# Fitting a nanobody to ribosomal protein eL30

How can a binder cover a surface where nonpolar side chains, charged lysines and exposed backbone lie close together? This is the problem posed by a site on the large ribosomal subunit protein eL30 of Archaeoglobus fulgidus. Nonpolar groups benefit from burial, while polar groups need new partners when they lose their water.

Target sequence: MTEVETIIKTVLKTGGYRLGSKSTLKSLRNGEAKAVIVASNCPEEVLEKIKSYDVKILVYNGTNMELGALCGKPFSVAAMAITEEI

Starting nanobody (VHH): QVQLVESGGGLVQAGGSLRLSCAASGSYTSDLNFGWYRQAPGKQRELVAAIEVSGSTHYGDFVKGRFTISRGNAKNTVYLQMNSLSVEDTAVYYCAAVYSYTSPNPRMYWGQGTQVTVSS

Modelled complex:
């Protein structure tokens, strides 16, 4: 289990996260996000918007569908915000 | 382990309706979040609809209110009601499932697929 996967599983237990590109960008605009995790196939347009913020970006070594499954969702997750200190 | 079996596919005229069913068997099936995906020849598999254990539903943009996902009372069966079908809805439709809780080894389970063919 990678460091990124460990962080994801931790925040899923604590509730310190937001799922999805829209929620992630909102969390960045509001100053809530401490870090962002992106799937390996995150669309470039979404990734460039995330990069415009001064935030730590971690890459999950898997697709948006695999990240969705890791989060227990039957849909794709391209990005997620971490809203607590890691 | 989870096994998923789809049924209800077939040939239908444009403007018509079909109801797809997916039955899950295996351990803890009431804890599954479900999705319907479709794949037309030469295209990538795409999400049609999803339903979570909470009852929350999600739809692909192309659905435009024509399809409804629902879950049976026993919670191990999921349905896709498809109305106002067009030729562009022709595809193999797949049931998918994932446990709603975090696990050490998460995986998406897939059915074999059921063919839906819409004729003009």
């Amino acid at each position: 289990m990678t460091e990124v996967e460990t962080i994801i599983k931790t925040v899923l237990k604590t509730g310190g996260y937001r799922l999805g590109s829209k929620s992630t960008l909102k969390s960045l605009r509001n100053g809530e996000a401490k870090a962002v995790i992106v799937a390996s196939n995150c669309p470039e347009e979404v990734l460039e918007k995330i990069k415009s913020y001064d935030v730590k970006i971690l890459v999950y070594n898997g697709t948006n569908m695999e990240l969705g499954a890791l989060c227990g969702k039957p849909f794709s997750v391209a990005a997620m915000a971490i809203t607590e200190e890691i | 382990q989870v096994q998923l079996v789809e049924s209800g596919g077939g040939l239908v005229q444009a403007g018509g309706s079909l109801r797809l069913s997916c039955a899950a068997s295996g351990s803890y099936t009431s804890d599954l979040n479900f999705g319907w995906y479709r794949q037309a020849p030469g295209k990538q598999r795409e999400l049609v609809a999803a339903i979570e254990v909470s009852g929350s539903t999600h739809y692909g943009d192309f659905v435009k209110g024509r399809f409804t996902i629902s879950r049976g009372n026993a919670k191990n069966t999921v349905y896709l009601q498809m109305n106002s079908l067009s030729v562009e809805d022709t595809a193999v439709y797949y049931c998918a499932a994932v446990y709603s809780y975090t696990s050490p080894n998460p995986r998406m389970y897939w059915g074999q697929g059921t063919q839906v063919t819409v004729s003009s």

Numbering is sequential along each chain, without an antibody scheme. The target's helices supply Lys9, Leu12, Met65, Ala69 and Leu70, and a loop supplies Gly72, Lys73, Pro74 and Phe75. The binder's three recognition loops are CDR1, CDR2 and CDR3.

All structures and binding outcomes here are computer predictions, not measurements. Each candidate changes the binder and is compared with the reference, the best design so far.

## Candidate 1

Would His58Ile with Pro104Gln give a better binder than the starting design?

Result: No, the prediction is a far worse binder. In the reference, CDR2 His58 rests against target Phe75, and CDR3 Pro104 grazes target Lys9. The candidate has no reliable modelled pose, so its contacts cannot show which change is responsible.

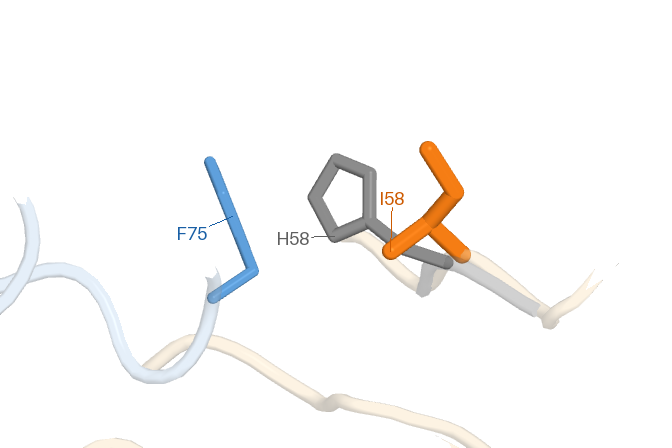
His58Ile near target Phe75, overlaid on the reference pose, with the old side chain gray, the new one orange and target residues blue. Dashes in these pictures mark polar contacts in a single prediction; the discussion ignores those that don't recur across predictions.

## Candidate 2

Is Asn33Tyr with Val98Tyr a good or bad idea for binding?

Result: A bad idea; predicted binding drops sharply. CDR1 Asn33 hydrogen-bonds to the target's Gly72 backbone and touches Pro74, while CDR3 Val98 nestles against target Ala69, Gly72, Lys73 and Pro74. No dependable pose remains, perhaps because two large rings cannot fit so close to the target loop.

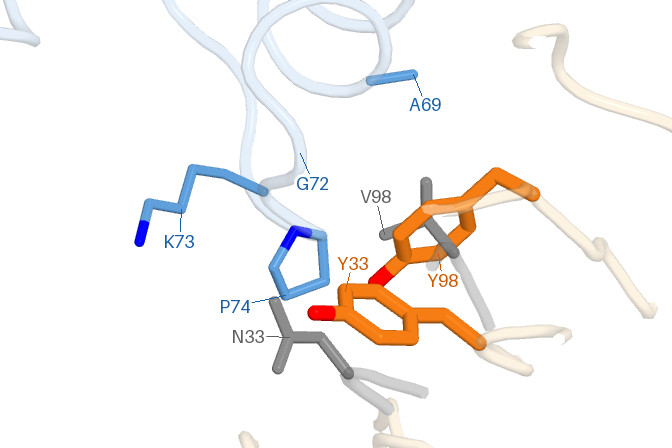
Val98Tyr and Asn33Tyr with target Ala69, Gly72, Lys73 and Pro74.

## Candidate 3

Does binding survive Glu52Arg intact?

Result: No, it is predicted to weaken greatly. CDR2 Glu52 forms a salt bridge with target Lys73, and with arginine the binder cannot be placed confidently. The likely cause is that charge reversal turns attraction into repulsion.

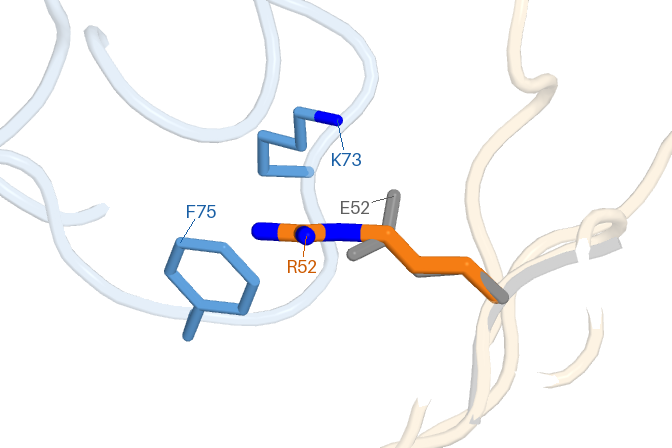
Glu52Arg overlaid on the reference pose, beside target Lys73 and Phe75.

## Candidate 4

Would you expect Thr102Glu to destabilise the complex?

Result: Yes, the complex is predicted to be much less stable. CDR3 Thr102 lies against target Lys9, so a salt bridge looks plausible, yet no convincing pose emerges. Burying a carboxylate near the target's leucines may cost more than the lysine can repay.

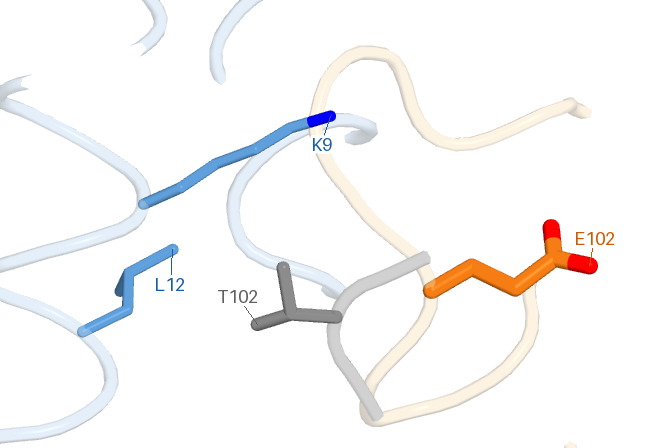
Thr102Glu overlaid on the reference pose, near target Lys9 and Leu12.

## Candidate 5

True or false: Thr102Tyr strengthens binding to the target.

Result: True, predicted binding improves. Binder Tyr102 keeps threonine's contact with target Lys9 and also reaches Leu12 and Leu70. Its ring probably covers nonpolar surface that threonine is too short to reach and glutamate too polar to suit. This candidate becomes the reference.

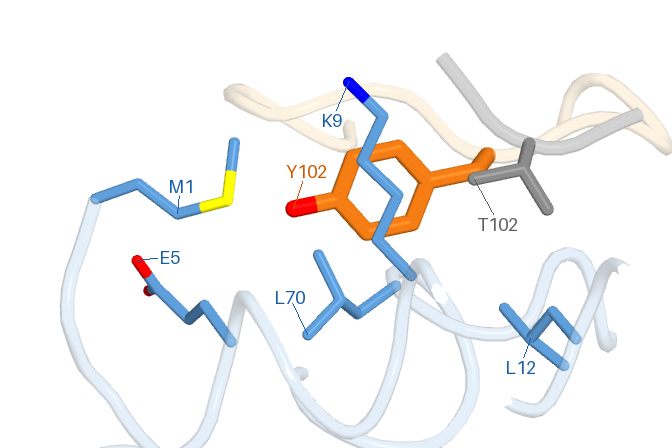
Thr102Tyr with target Met1, Glu5, Lys9, Leu12 and Leu70.

## Candidate 6

Is binding diminished by Asn33Asp with Gly35Thr?

Result: Yes, predicted binding is severely diminished. In the reference, binder Asn33 bonds to the target's Gly72 backbone, and CDR1 Gly35 only brushes target Pro74. The candidate has no trustworthy pose. Aspartate lacks asparagine's hydrogen-bond donor and threonine adds bulk, so either change could be responsible.

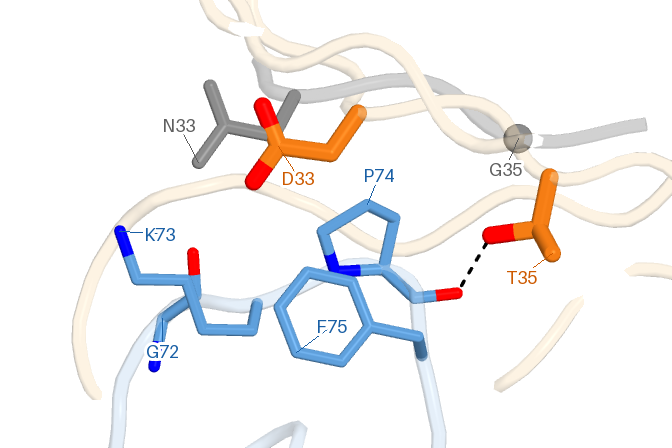
Asn33Asp and Gly35Thr with target Gly72, Lys73, Pro74 and Phe75.

## Candidate 7

Would Phe34Met with Ser103Ile give a better binder than the reference?

Result: No, a much poorer binder is predicted. CDR1 residue 34 makes only glancing contact with target Pro74, before and after. CDR3 Ser103 grazes target Leu70, whereas isoleucine has no consistent target contact. These small differences do not explain so large a loss.

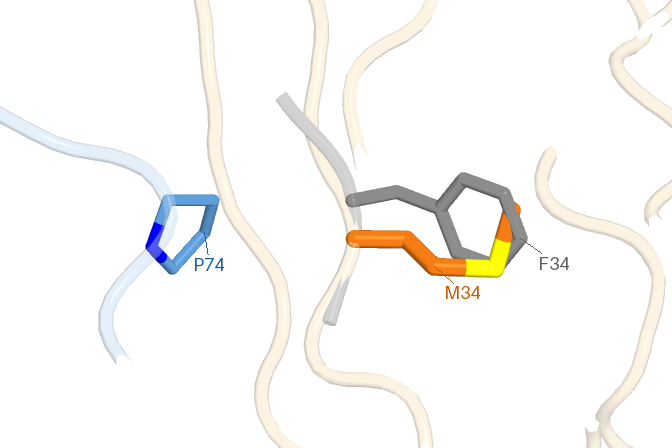
Phe34Met beside target Pro74.

## Candidate 8

Asn33Trp with Tyr99Ser: good idea or bad idea?

Result: Bad idea; computed binding falls steeply. In the reference, binder Asn33 fits against target Gly72 and Pro74, and CDR3 Tyr99 skims Gly72. No reliable pose follows the changes. Tryptophan may be too bulky here, although losing the tyrosine could also unsettle CDR3.

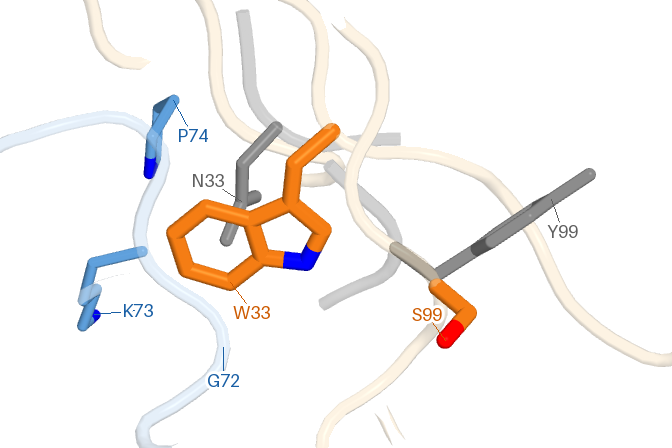
Asn33Trp and Tyr99Ser with target Gly72, Lys73 and Pro74.

## Candidate 9

Does binding come through Asn33Arg intact?

Result: No, predicted binding is far weaker. Changing binder residue 33 alone is enough to leave the pose uncertain. Arginine is probably too long to reproduce asparagine's bond to the target's Gly72 backbone, and it brings positive charge near target Lys73.

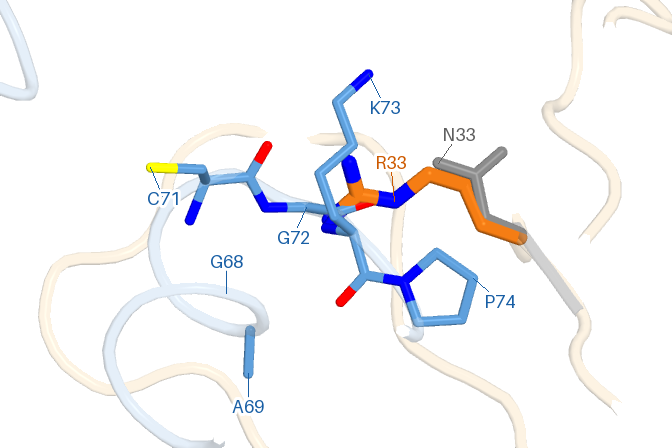
Asn33Arg overlaid on the reference pose, with target residues including Gly72, Lys73 and Pro74.

## Candidate 10

Would you expect Val98Ile with Tyr102Asn to destabilise the complex?

Result: Yes, strong destabilisation is predicted. Binder Ile98 keeps valine's partners, and binder Glu52 gains contact with target Phe75. Binder Asn102 hydrogen-bonds to target Lys9 and touches Leu12, but no longer reaches Leu70. The new bond may be poor compensation for the ring, though crowding by isoleucine could also contribute.

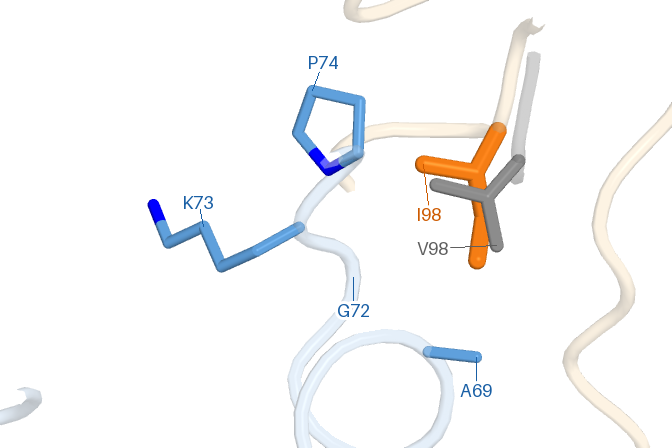
Val98Ile with target Ala69, Gly72, Lys73 and Pro74.

## Candidate 11

Does Tyr28Asn with Met108Phe strengthen binding?

Result: Yes, modelled binding improves. CDR3 Phe108 keeps methionine's contacts with target Met65 and Pro74 and adds Ala69, while framework Trp110 regains its starting contact with Met65. CDR1 residue 28 has no lasting target contact in either form. A ring filling out the nonpolar patch is a plausible explanation, but neither change is tested alone. Both enter the reference.

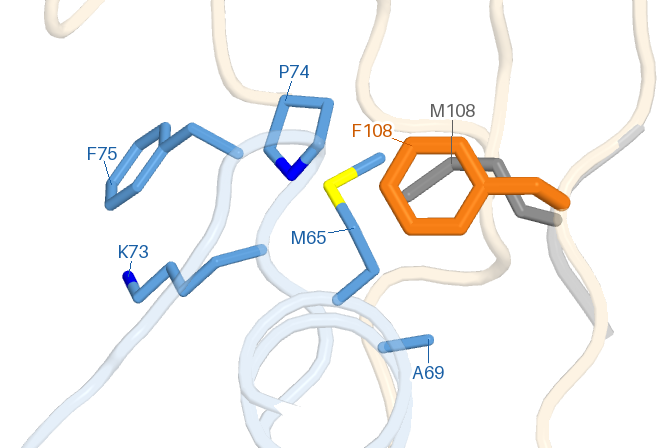
Met108Phe with target Met65, Ala69, Lys73, Pro74 and Phe75.

## Candidate 12

Is binding diminished in the Asn33His candidate?

Result: Yes, greatly, according to the prediction. Binder His33 retains the bond to the target's Gly72 backbone and the contact with Pro74. Binder Ala50 and Glu52 now press on Pro74 too, but binder Tyr102 loses target Leu12. This suggests that making room for the ring shifts the wider interface.

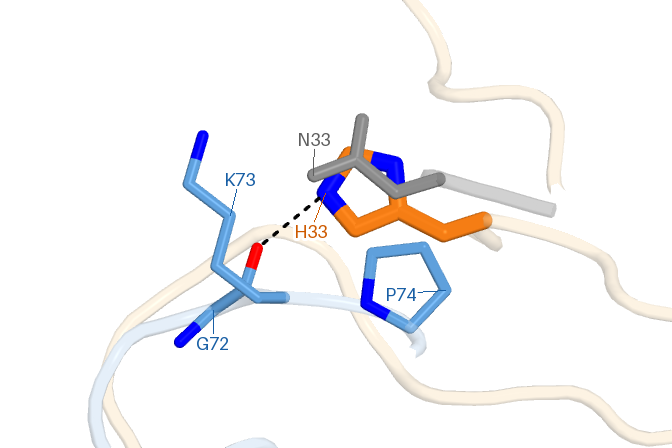
Asn33His with target Gly72, Lys73 and Pro74.

## Candidate 13

Would choosing Pro106Leu give a better binder?

Result: No, a far worse one is predicted. CDR3 Pro106 sits against target Ala69 and Leu70, whereas leucine keeps only Leu70. The longer, branched side chain may be unable to settle as close to the target helix.

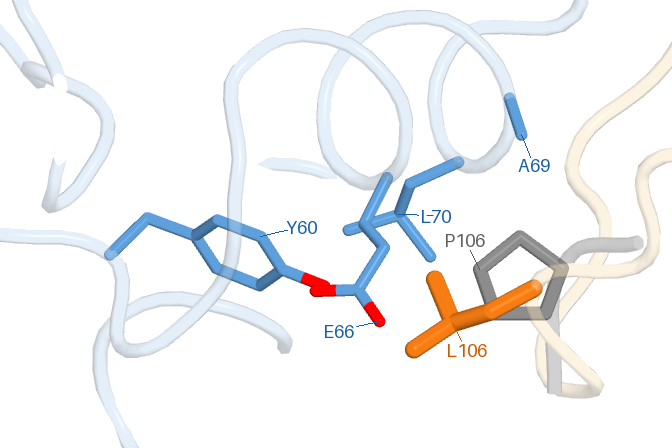
Pro106Leu with target Tyr60, Glu66, Ala69 and Leu70.

## Candidate 14

Is Val98Pro a good or bad idea for binding?

Result: A bad idea; expected affinity drops heavily. Binder Val98 spans target Ala69 and the loop from Gly72 to Pro74, but proline yields no dependable pose. Although similar in size, proline restricts the backbone and lacks an amide hydrogen, which may distort the base of CDR3.

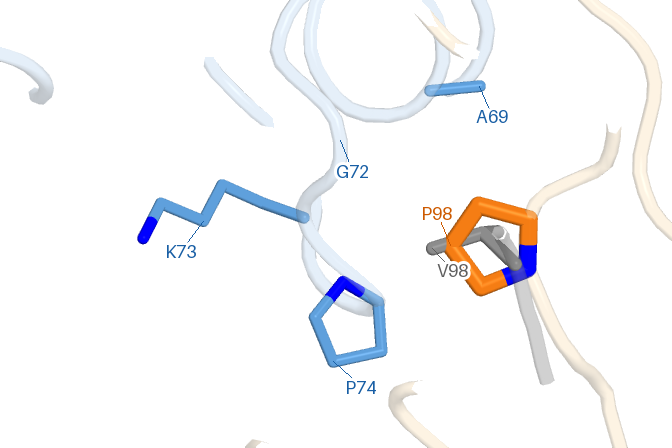
Val98Pro with target Ala69, Gly72, Lys73 and Pro74.

## Candidate 15

Does binding survive Gly35Leu with Phe108His intact?

Result: No, it weakens drastically in the prediction. Binder His108 keeps target Met65 but loses Ala69 and Pro74. Binder Leu35 leans on Pro74, which glycine only grazes, and binder Ala50 and Glu52 join it. Meanwhile, framework Tyr37 loses its hydrogen bond to the Pro74 backbone, and binder Val98 loses target Gly72 and Lys73. Leucine may displace the target loop, and polar histidine may suit this patch poorly.

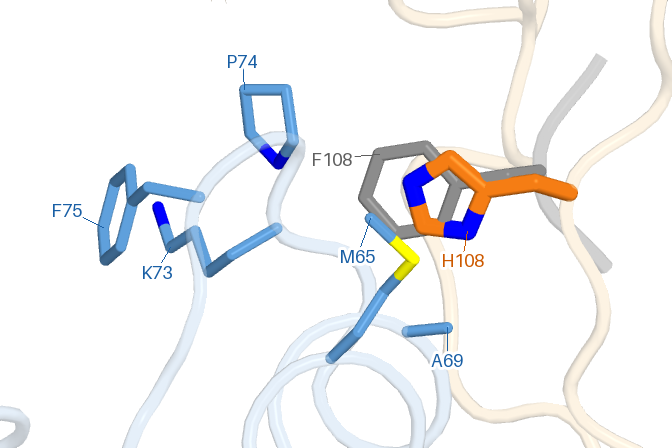
Phe108His with target Met65, Ala69, Lys73, Pro74 and Phe75.

## Candidate 16

Would you expect Phe34Leu with Ala50Val to destabilise the complex?

Result: Yes, the modelled complex is much less stable. Binder residue 34 still just brushes target Pro74. CDR2 Val50 turns alanine's light touch on target Pro74 and Phe75 into firmer contact, but binder His58 loses Phe75. Valine may crowd its neighbour, or losing Phe34 may disturb the nanobody's core.

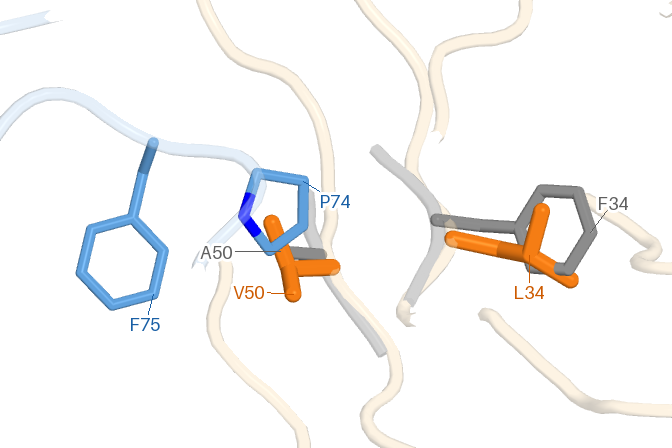
Ala50Val and Phe34Leu with target Pro74 and Phe75.

## Candidate 17

Is binding strengthened by Asn28Gly with Pro106Ala?

Result: Yes, computed binding improves. Binder Ala106 keeps proline's contacts with target Ala69 and Leu70, and binder residue 28 still has no steady target partner. These unchanged contacts do not explain the gain. Either change might let its loop settle more comfortably, and both are carried forward.

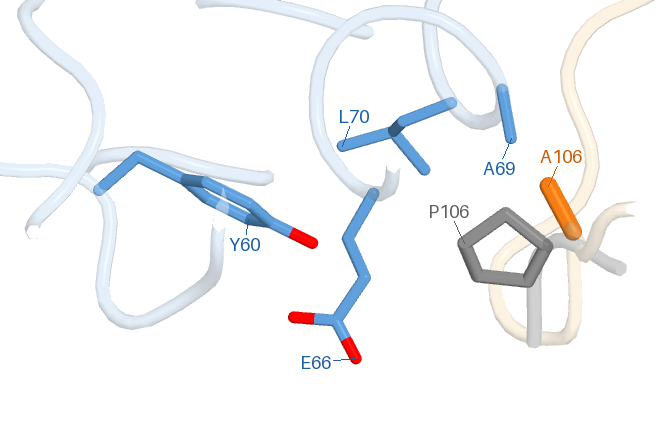
Pro106Ala with target Tyr60, Glu66, Ala69 and Leu70.

## What this target wants from a binder

Candidate 17 is the best design overall and is predicted to bind far better than the start. It differs from the start by Tyr28Gly, Thr102Tyr, Pro106Ala and Met108Phe.

Final sequence: QVQLVESGGGLVQAGGSLRLSCAASGSGTSDLNFGWYRQAPGKQRELVAAIEVSGSTHYGDFVKGRFTISRGNAKNTVYLQMNSLSVEDTAVYYCAAVYSYYSPNARFYWGQGTQVTVSS

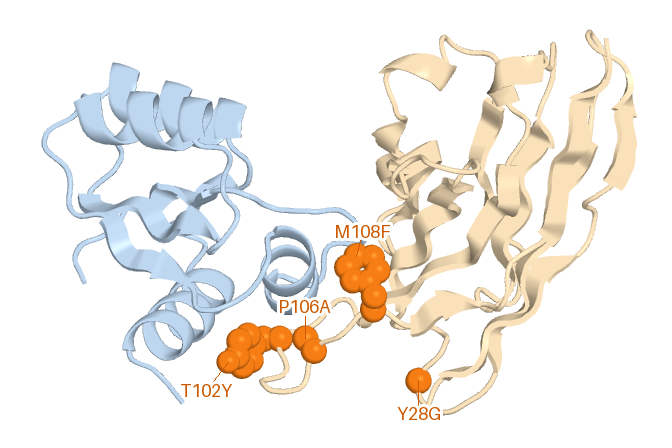
The final complex, with the target pale blue, the binder pale orange and side chains that differ from the start as orange spheres.

Along the target loop, the predictions favor a close fit with well-placed polar groups. Binder Asn33 and Tyr37 bond to the backbone of target Gly72 and Pro74, respectively, and acidic binder Glu52 pairs with target Lys73. Compact binder Val98 spans helix and loop, while binder His58 covers target Phe75.

Over the target helices, they favor aromatic and small nonpolar side chains. Binder Tyr102, the only gain isolated by a single change, covers target Lys9, Leu12 and Leu70. Binder Phe108 and Trp110 meet target Met65, and a small residue at binder position 106 suits target Ala69 and Leu70.

On the binder, the predictions argue against larger residues at 33, positive charge at 52, proline at 98, glutamate at 102 and leucine at 106. Enlarging Gly35 or Ala50 and replacing Phe34 also look risky, though that evidence comes only from paired changes. Added contact appears to help only when the existing fit around the target loop is preserved.